The target is the retrotransposon gag domain-containing protein of Austropuccinia psidii MF-1.

Target sequence: MSYSEKEALKQLPEASNWPKFSGSGEYDHMELIDYIDGLFIDVPSIPDYWITARLNTAFKGHASIWFTERKKFHGRRNWPWWKIQIFQKYSNGTWIYQKTMSFENAKYSVEKDP

Starting antibody Fv, numbered sequentially along each chain: VH: QVQLQESGPGLVAPSQSLSITCTVSGFSLRYYSVNWVRQPPGKGLEWLGMITYYNSLNYNSALKSRLSISKDNSKSQVFLKMNSLHTDDTARYYCARDVFFLLLYWGQGTTVTVSS VL: DIVLTQSPASLSASVGETVTITCRASGNIENLLAWYQQKQGKSPQLLVYYAKNLADGVPSRFSGSGSGTQYSLKINSLQPDDFGSYYCQHLDDESTFGGGTKLEIK

Predicted structure:
């Protein structure tokens, strides 16, 4: 419903105010992923393209260059696609293994239980 | 403990519709996406589609006109519907939890036979 | 759409042999590829993710390799438990599987 979508959009932070991921600072790629996932969790009626069309605003520095080149080459893609691109680009193999295994561990899955 | 379990009709006539339910436990559909995969007898795996935790849908483009995926978070259930069945839709149907498109947790699958 | 072509479609081998299964993609998939093992009557199990990384509990005699459009799964010193079917998967928002490789005891 258009009215419902307008009310949902008011609940989101303005895209210009989203935290910026640089690829090299203390704000890491998993925090970026968690931030964007959080937008979808908090406003479940928001269309994917509303978020993904504004994703460029979540990047700065070298990461912004990387994002711009990926988007130019691959065109428009949804959030699950961008999530794996970010994850693969900025994770090492040990990091990916540990994070994947944490989803299998009951201790870690409980942390996200509603 | 993460679990997924498929429940389907077993036998269905051609031209009818298929409905399969994936019941999950040990995790919340509010936070995790689910994929559907099928396997005809003696043949390979075929990805059917996924529903994201925020209700976005992706379908196998070859089957998209016949597929519908939905869910009910409060019941911990994901639903697959396929219309206009053919005999070559006979397969074992799986649901699987998505982790960065990796399918680590699978249900046991449910066999659906499409036969007149 | 990316098409994955596995070869060989079937393979007979003896315990103790080393085998290699290949997966070729119709375009560059940038290591976004996983390998699964499926034993008769069971659900698939993840073996390798992101082309090269072994899943937890997978014996080190399994290894994944490749880049771009060509990927391989190598199984050193085959054990009786290794016989079954193997599938590659492109990790994408429209995911695809290879046609499979059936590994049988000779």
């Amino acid at each position: 419903m258009s009215y419902s979508e307008k009310e949902a959009l008011k609940q989101l932070p303005e895209a210009s105010n989203w935290p910026k991921f640089s690829g090299s600072g203390e704000y890491d790629h998993m925090e970026l992923i968690d931030y964007i996932d959080g937008l979808f969790i908090d406003v479940p009626s928001i269309p994917d393209y509303w978020i993904t069309a504004r994703l460029n605003t979540a990047f700065k520095g070298h990461a912004s260059i990387w994002f711009t080149e990926r988007k130019k080459f691959h065109g428009r893609r949804n959030w699950p696609w961008w999530k794996i691109q970010i994850f693969q680009k900025y994770s090492n193999g040990t990091w990916i293994y540990q994070k994947t295994m944490s989803f299998e561990n009951a201790k870690y899955s409980v942390e996200k239980d509603p | 403990q993460v679990q997924l379990q498929e429940s389907g009709p077993g036998l269905v006539a051609p031209s009818q519709s298929l409905s399969i339910t994936c019941t999950v436990s040990g995790f919340s559909l509010r936070y995790y996406s689910v994929n559907w995969v099928r396997q005809p007898p003696g043949k390979g795996l075929e990805w059917l589609g996924m529903i994201t935790y925020y209700n976005s849908l992706n379908y196998n483009s070859a089957l998209k006109s016949r597929l519908s995926i939905s869910k009910d978070n409060s019941k911990s259930q994901v639903f697959l519907k396929m219309n206009s069945l053919h005999t070559d839709d006979t397969a074992r149907y799986y649901c699987a939890r998505d982790v960065f498109f990796l399918l680590l947790y699978w249900g046991q699958g449910t066999t659906v036979t499409v036969s007149s | 759409d990316i098409v994955l072509t596995q070869s060989p479609a079937s393979l007979s081998a003896s315990v103790g042999e080393t085998v290699t299964i290949t997966c070729r993609a119709s375009g560059n998939i940038e290591n976004l590829l996983a390998w699964y093992q499926q034993k008769q009557g069971k659900s698939p199990q993840l073996l390798v993710y992101y082309a090269k990384n072994l899943a937890d509990g997978v014996p080190s005699r399994f290894s994944g390799s490749g880049s771009g459009t060509q990927y391989s799964l190598k199984i050193n010193s085959l054990q009786p438990d290794d016989f079954g079917s193997y599938y590659c998967q492109h990790l994408d928002d429209e995911s695809t599987f290879g046609g499979g490789t059936k590994l049988e005891i000779k």

Binding was never measured; every structure and effect described here is a computed prediction.

## Step 1: L:D93E

L:D93, in CDR-L3, forms a salt bridge with the target's R77 and rests against N78 (H: and L: mark antibody chains; target residues have no prefix). What does L:D93E do?

Prediction: The variant is superior by the score and becomes the current lead. Glutamate gives up the salt bridge but lies against R77, N78 and W81 and hydrogen bonds to the N78 backbone. Its extra methylene probably provides the reach.

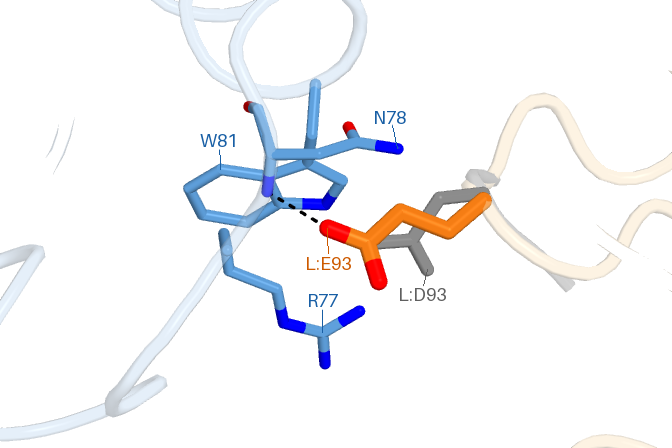
L:D93E beside R77, N78 and W81, with the old side chain gray, the new one orange and target residues blue. These views use one predicted model apiece and draw its polar contacts as dashes; the text follows the consensus of the predictions, so the two can differ.

## Step 2: H:V99R

H:V99, in CDR-H3, sits against T100 and M101. How does H:V99R fare?

Prediction: Predicted binding is essentially unchanged, so the mutation is dropped. The antibody repositions, and arginine pairs with D37 but approaches the positive K83. Attraction and repulsion may cancel.

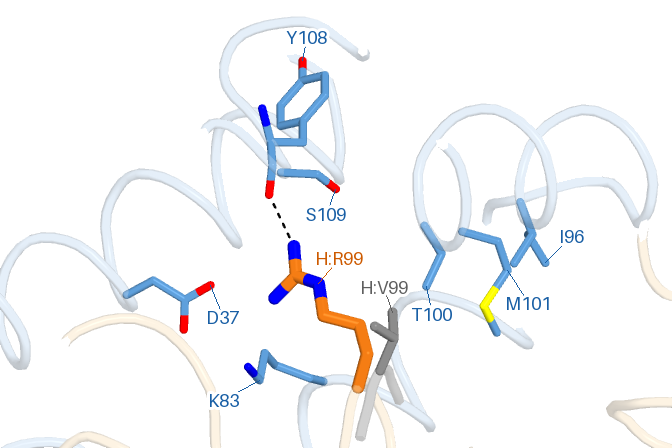
H:V99R near D37, K83, T100 and M101.

## Step 3: H:L102Y/H:L104H/H:Y105I

In CDR-H3, H:L102 grazes I96, H:Y105 grazes M101, and H:L104 has no lasting contact. What follows from H:L102Y/H:L104H/H:Y105I?

Prediction: This variant is far inferior by the score. It cannot be placed reliably on the target. Such faint original contacts do not explain the loss, though the loop's shape may depend on these residues.

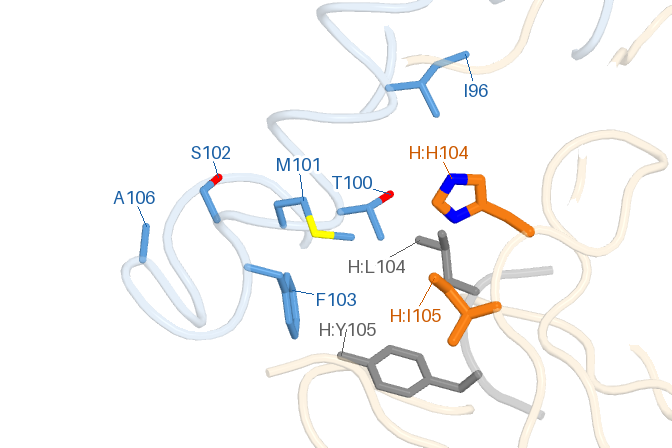
H:L104H and H:Y105I with I96, T100, M101 and F103.

## Step 4: H:Y105R

H:Y105 only brushes M101. Does H:Y105R matter?

Prediction: Predicted binding is about the same, and the current lead stays. Arginine skims E104 without forming a salt bridge, suggesting a peripheral position. Contacts gained elsewhere, including H:R97 with E104, bring no net benefit.

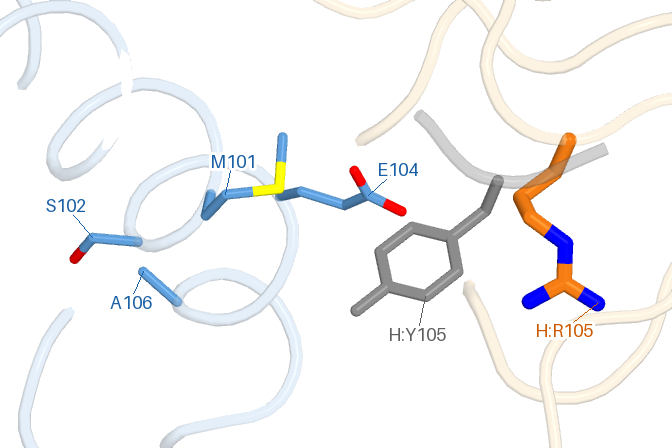
H:Y105R near M101 and E104.

## Step 5: H:Y105L/L:D92E

H:Y105 grazes M101, while L:D92 in CDR-L3 has a salt bridge to R77 and a hydrogen bond to W81. What about H:Y105L/L:D92E?

Prediction: The pair leaves predicted binding practically unchanged and is not kept. Glutamate preserves both interactions, so either acid seems to fit. Leucine makes no persistent contact.

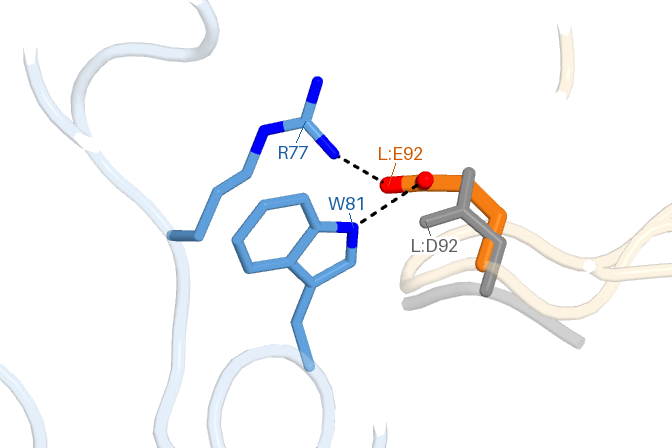
L:D92E with R77 and W81.

## Step 6: L:L91T

L:L91, in CDR-L3, nestles against I84. What is the effect of L:L91T?

Prediction: Predicted binding is reduced. Threonine loses I84, probably because it is too short and polar to replace leucine's hydrophobic contact.

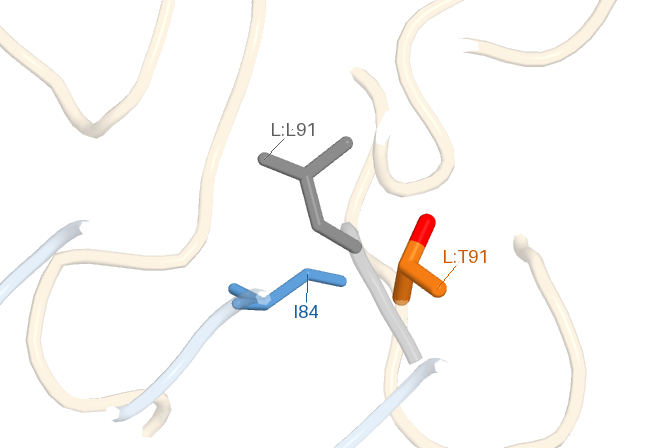
L:L91T beside I84, with the old binder superimposed on the new pose.

## Step 7: H:V99T/L:E93D

H:V99 meets T100 and M101; L:E93 lies along R77, N78 and W81. How does H:V99T/L:E93D compare?

Prediction: By the score, it is much inferior. The binding position moves, threonine meets E104, and aspartate regains the R77 salt bridge but loses N78 and W81. Step 1 suggests that this reversal accounts for some of the drop.

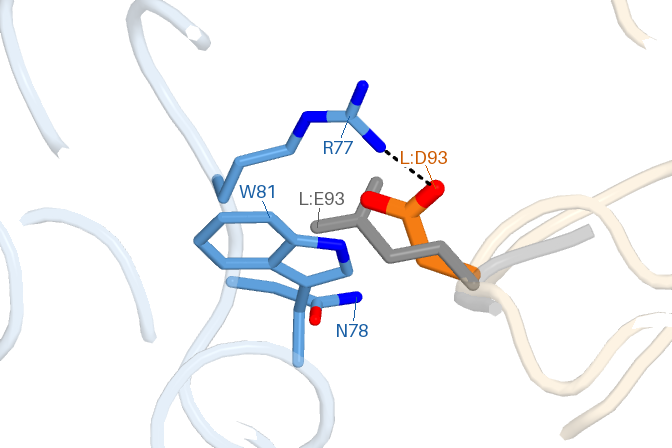
L:E93D with R77, N78 and W81.

## Step 8: L:L91H

L:L91 leans on I84. What happens with L:L91H?

Prediction: Predicted binding is sharply reduced. Histidine also loses I84, and a new hydrogen bond between L:D56 and Y97 does not compensate. With both polar replacements faring poorly, leucine's nonpolar character and shape likely matter.

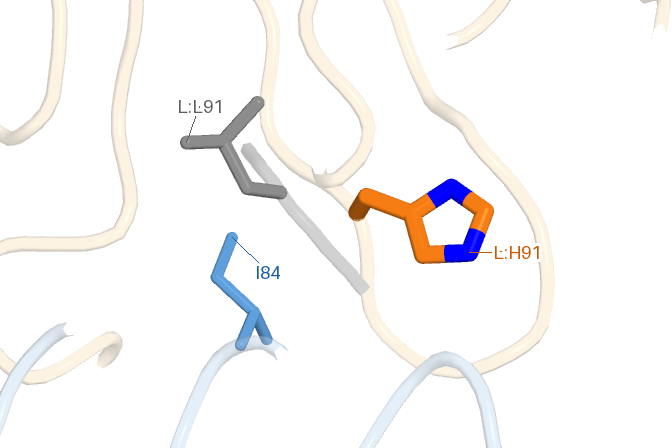
L:L91H beside I84.

## Step 9: H:R30T/H:N55G/H:F100M

H:R30 in CDR-H1 brushes I41, H:N55 in CDR-H2 has no stable partner, and H:F100 in CDR-H3 contacts K83, F87 and I96. Where does H:R30T/H:N55G/H:F100M land?

Prediction: It is level with the current lead by the score and is set aside. Methionine keeps K83 and F87 and trades I96 for I84, so a flexible hydrophobic chain appears adequate. The other two positions remain marginal.

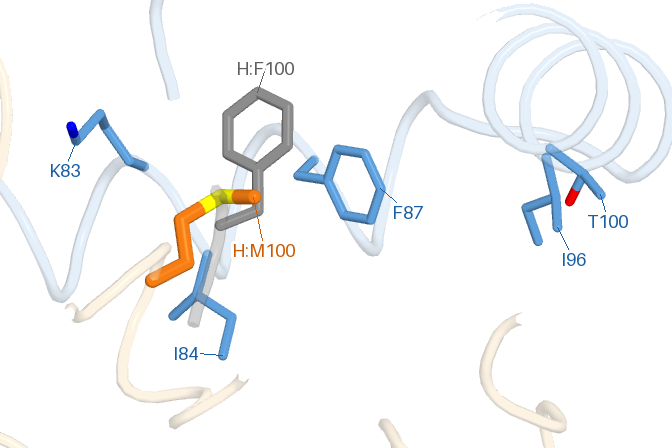
H:F100M among K83, I84, F87 and I96.

## Step 10: H:Y32M/H:R97L/L:Y49T

H:Y32 and H:R97 lightly touch T100 and M101, respectively. The framework residue L:Y49 covers I96 and Y97 and hydrogen bonds to the backbone of G93 and T94. What does H:Y32M/H:R97L/L:Y49T do?

Prediction: A large reduction in predicted binding follows. No dependable complex emerges. Losing the ring and reach of L:Y49 is a plausible cause, but the three mutations cannot be separated.

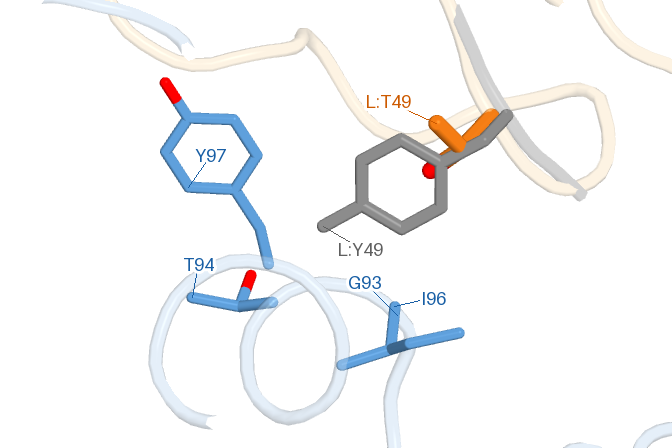
L:Y49T with G93, T94, I96 and Y97, the variant superimposed on the earlier design's pose.

## Step 11: H:Y53T/H:F100L

H:Y53, in CDR-H2, hydrogen bonds to D37 and rests on F40 and I41. H:F100 meets K83, F87 and I96. How does H:Y53T/H:F100L perform?

Prediction: The result is inferior by the score. In an altered pose, leucine touches P80, K83, I84, F87 and Y97, while threonine loses all of tyrosine's partners. That loss may outweigh leucine's wider contacts.

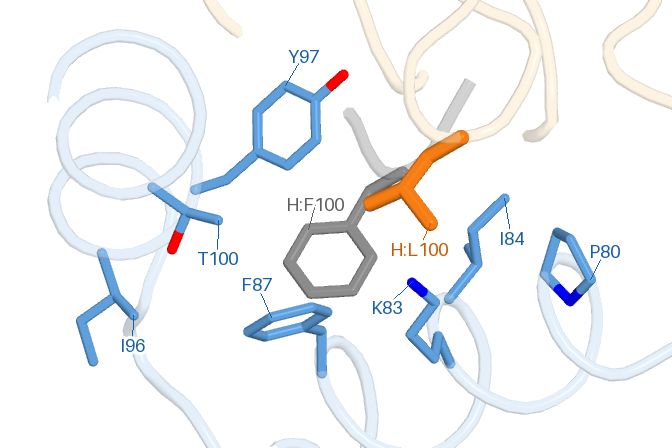
H:F100L with P80, K83, I84, F87 and Y97.

## Step 12: H:Y53W/H:Y54W/L:E93D

H:Y53 engages D37, F40 and I41. Its neighbor H:Y54 lies against F40 and W79 and hydrogen bonds to D48, while L:E93 meets R77, N78 and W81. What comes of H:Y53W/H:Y54W/L:E93D?

Prediction: Predicted binding is greatly reduced. The antibody's placement becomes uncertain. Tryptophans are bulkier and lack the hydroxyls that suit D37 and D48, though the already unfavorable L:E93D may share the blame.

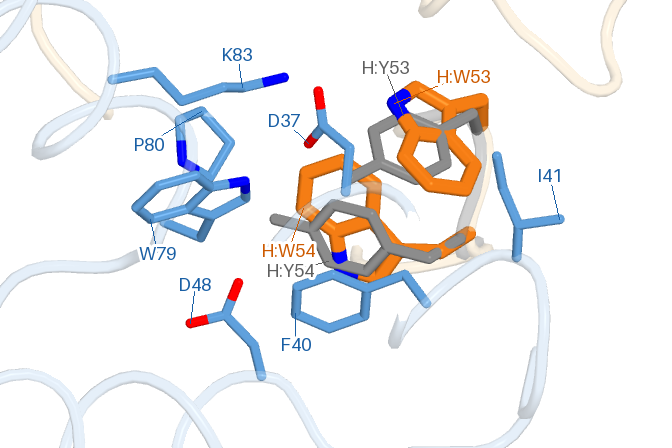
H:Y53W and H:Y54W with D37, F40, I41, D48 and W79.

## Step 13: H:F100M/L:Y50N

H:F100 contacts K83, F87 and I96; L:Y50, in CDR-L2, contacts I84, F87 and I96. What does H:F100M/L:Y50N bring?

Prediction: Predicted binding is improved, making this the current lead. The antibody resettles with methionine against K83, I84 and F87, and asparagine just brushing I84 and Q88. Removing two rings from one patch may relieve crowding, but neither mutation is tested alone.

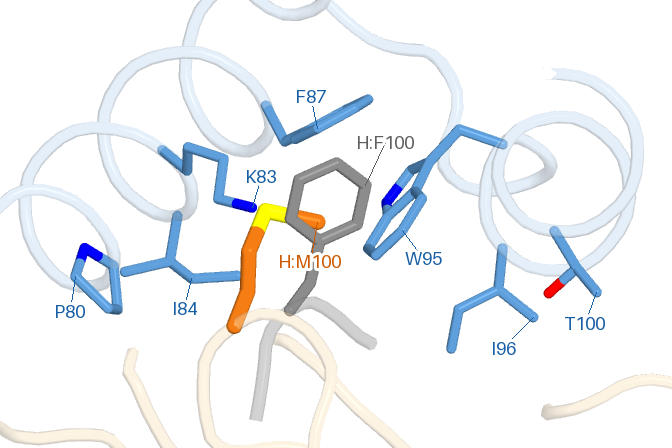
H:F100M with K83, I84, F87 and I96.

## Step 14: H:R30T/L:E93G

H:R30 grazes I41, and L:E93 holds R77, N78 and W81. How does H:R30T/L:E93G turn out?

Prediction: The pair proves far inferior by the score. No trustworthy pose is found. H:R30T was tolerated among the mutations of step 9, so suspicion falls on glycine, which removes the side chain and may loosen the loop.

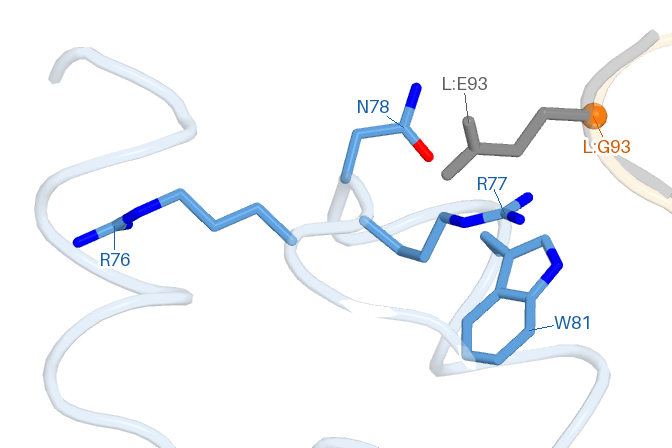
L:E93G with R77, N78 and W81.

## Step 15: H:L57P/H:V99R/L:N50T

In the current lead, neither H:L57 in CDR-H2 nor H:V99 keeps hold of the target, and L:N50 skims I84 and Q88. What is the effect of H:L57P/H:V99R/L:N50T?

Prediction: Superior by the score, this becomes the current lead. The pose adjusts, and arginine bridges both D37 and E104 and touches T100, though K83 remains close. Proline stays off the target, and threonine grazes I84. The second salt bridge, absent in step 2, may explain the gain, but the other mutations could contribute.

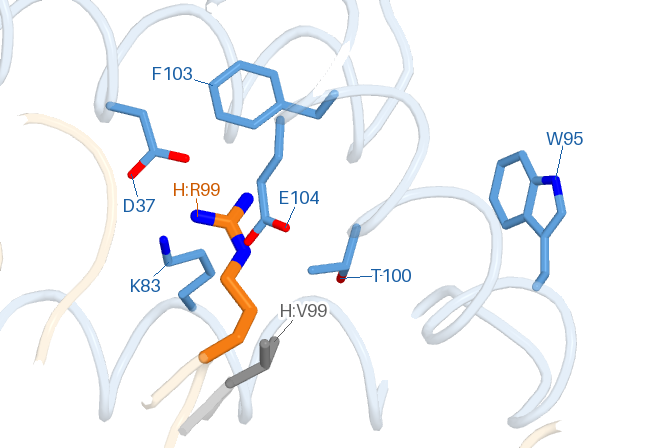
H:V99R with D37, K83, T100 and E104.

## Step 16: H:N58S

H:N58, in CDR-H2, makes glancing contact with N78. Does H:N58S make a difference?

Prediction: Predicted binding holds roughly steady, and the mutation is not adopted. Serine loses N78, a contact that apparently contributes little.

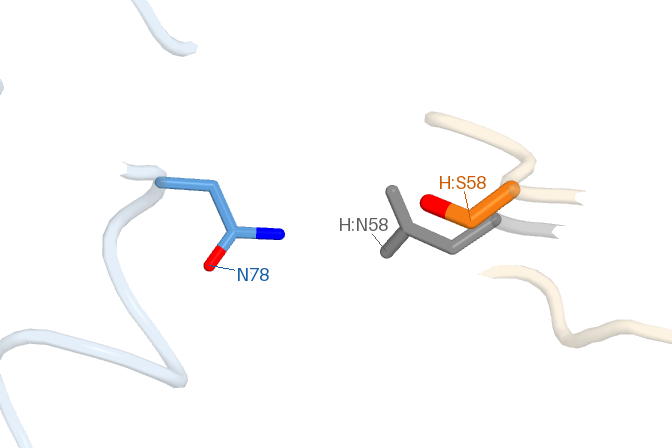
H:N58S near N78.

## Step 17: H:S28R/H:Y54D

H:S28, in CDR-H1, has no regular partner. H:Y54 lies among F40, D48, W79 and P80, hydrogen bonding to D48. What follows from H:S28R/H:Y54D?

Prediction: Predicted binding is heavily reduced. The complex cannot be modelled with confidence. Aspartate removes a well-seated ring and would put negative charge beside D48, making it the likelier cause.

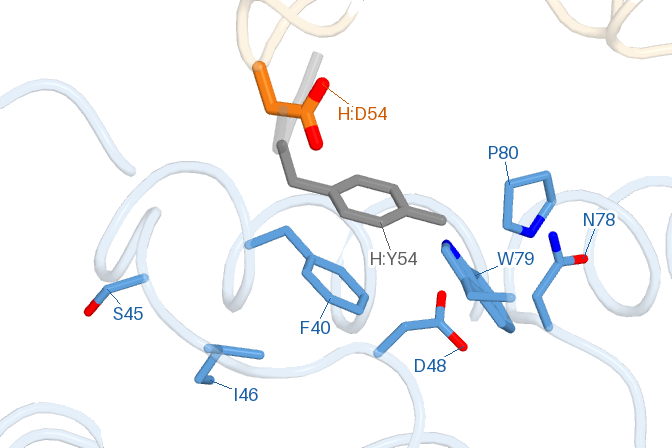
H:Y54D with F40, D48, W79 and P80.

## Step 18: H:R30I/H:N55W

H:R30 now rests on I41 and hydrogen bonds to its backbone, while H:N55 hydrogen bonds to S45. How does H:R30I/H:N55W fare?

Prediction: This pair is inferior by the score. Isoleucine only brushes I41, and tryptophan lies against P44. Both hydrogen bonds disappear, as do light-chain contacts with I84, G93 and Y97, which together probably explain the decline.

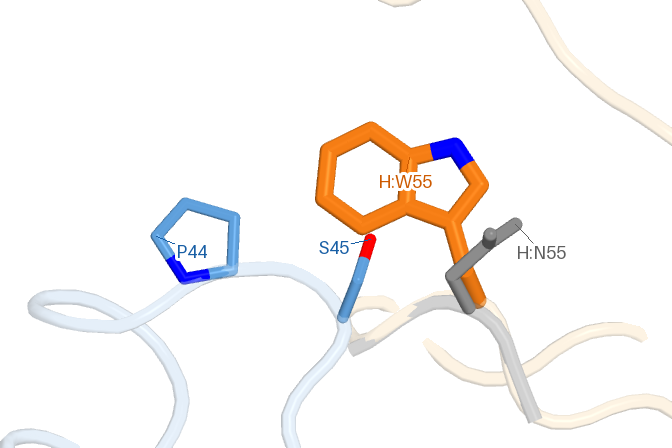
H:N55W with P44 and S45.

## The final design

The best design comes from step 15 and is far superior to the start by the score, with a confidently predicted interface. It carries H:L57P/H:V99R/H:F100M/L:Y50T/L:D93E.

Final sequence: VH: QVQLQESGPGLVAPSQSLSITCTVSGFSLRYYSVNWVRQPPGKGLEWLGMITYYNSPNYNSALKSRLSISKDNSKSQVFLKMNSLHTDDTARYYCARDRMFLLLYWGQGTTVTVSS VL: DIVLTQSPASLSASVGETVTITCRASGNIENLLAWYQQKQGKSPQLLVYTAKNLADGVPSRFSGSGSGTQYSLKINSLQPDDFGSYYCQHLDEESTFGGGTKLEIK

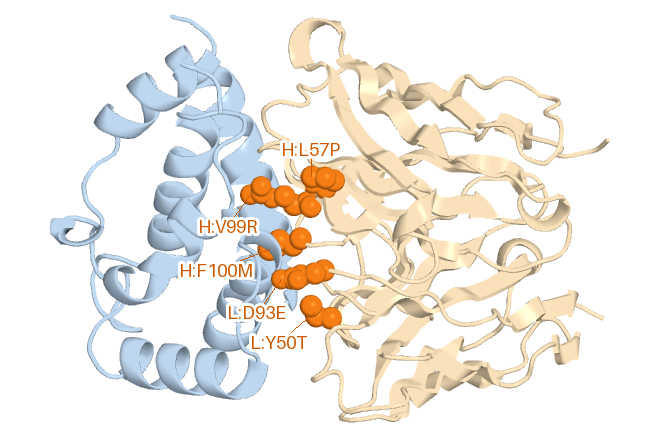
The final complex, with the target pale blue, the binder pale orange and side chains that differ from the start as orange spheres.

## What this target wants

The predictions favor nonpolar side chains on the helical patch formed by P80, W81, I84 and F87: L:L91, L:L32, H:F101 and H:M100. A ring is dispensable at L:50, at least alongside H:M100.

They also favor tyrosines at H:53 and H:54, which cover F40 while hydrogen bonding to D37 and D48, and retaining L:Y49 against G93 and Y97. Glutamate suits L:93, reaching N78 and W81, and L:E30 pairs with R70. Arginine at H:99 appears useful when it reaches both D37 and E104. In the final pose, H:R30 and H:N55 add hydrogen bonds to I41 and S45.

The predictions argue against polar residues at L:91 and shortening L:E93. Every combination replacing H:Y53, H:Y54 or L:Y49 also fares poorly, as does the triple change at H:102, H:104 and H:105, although individual blame remains uncertain.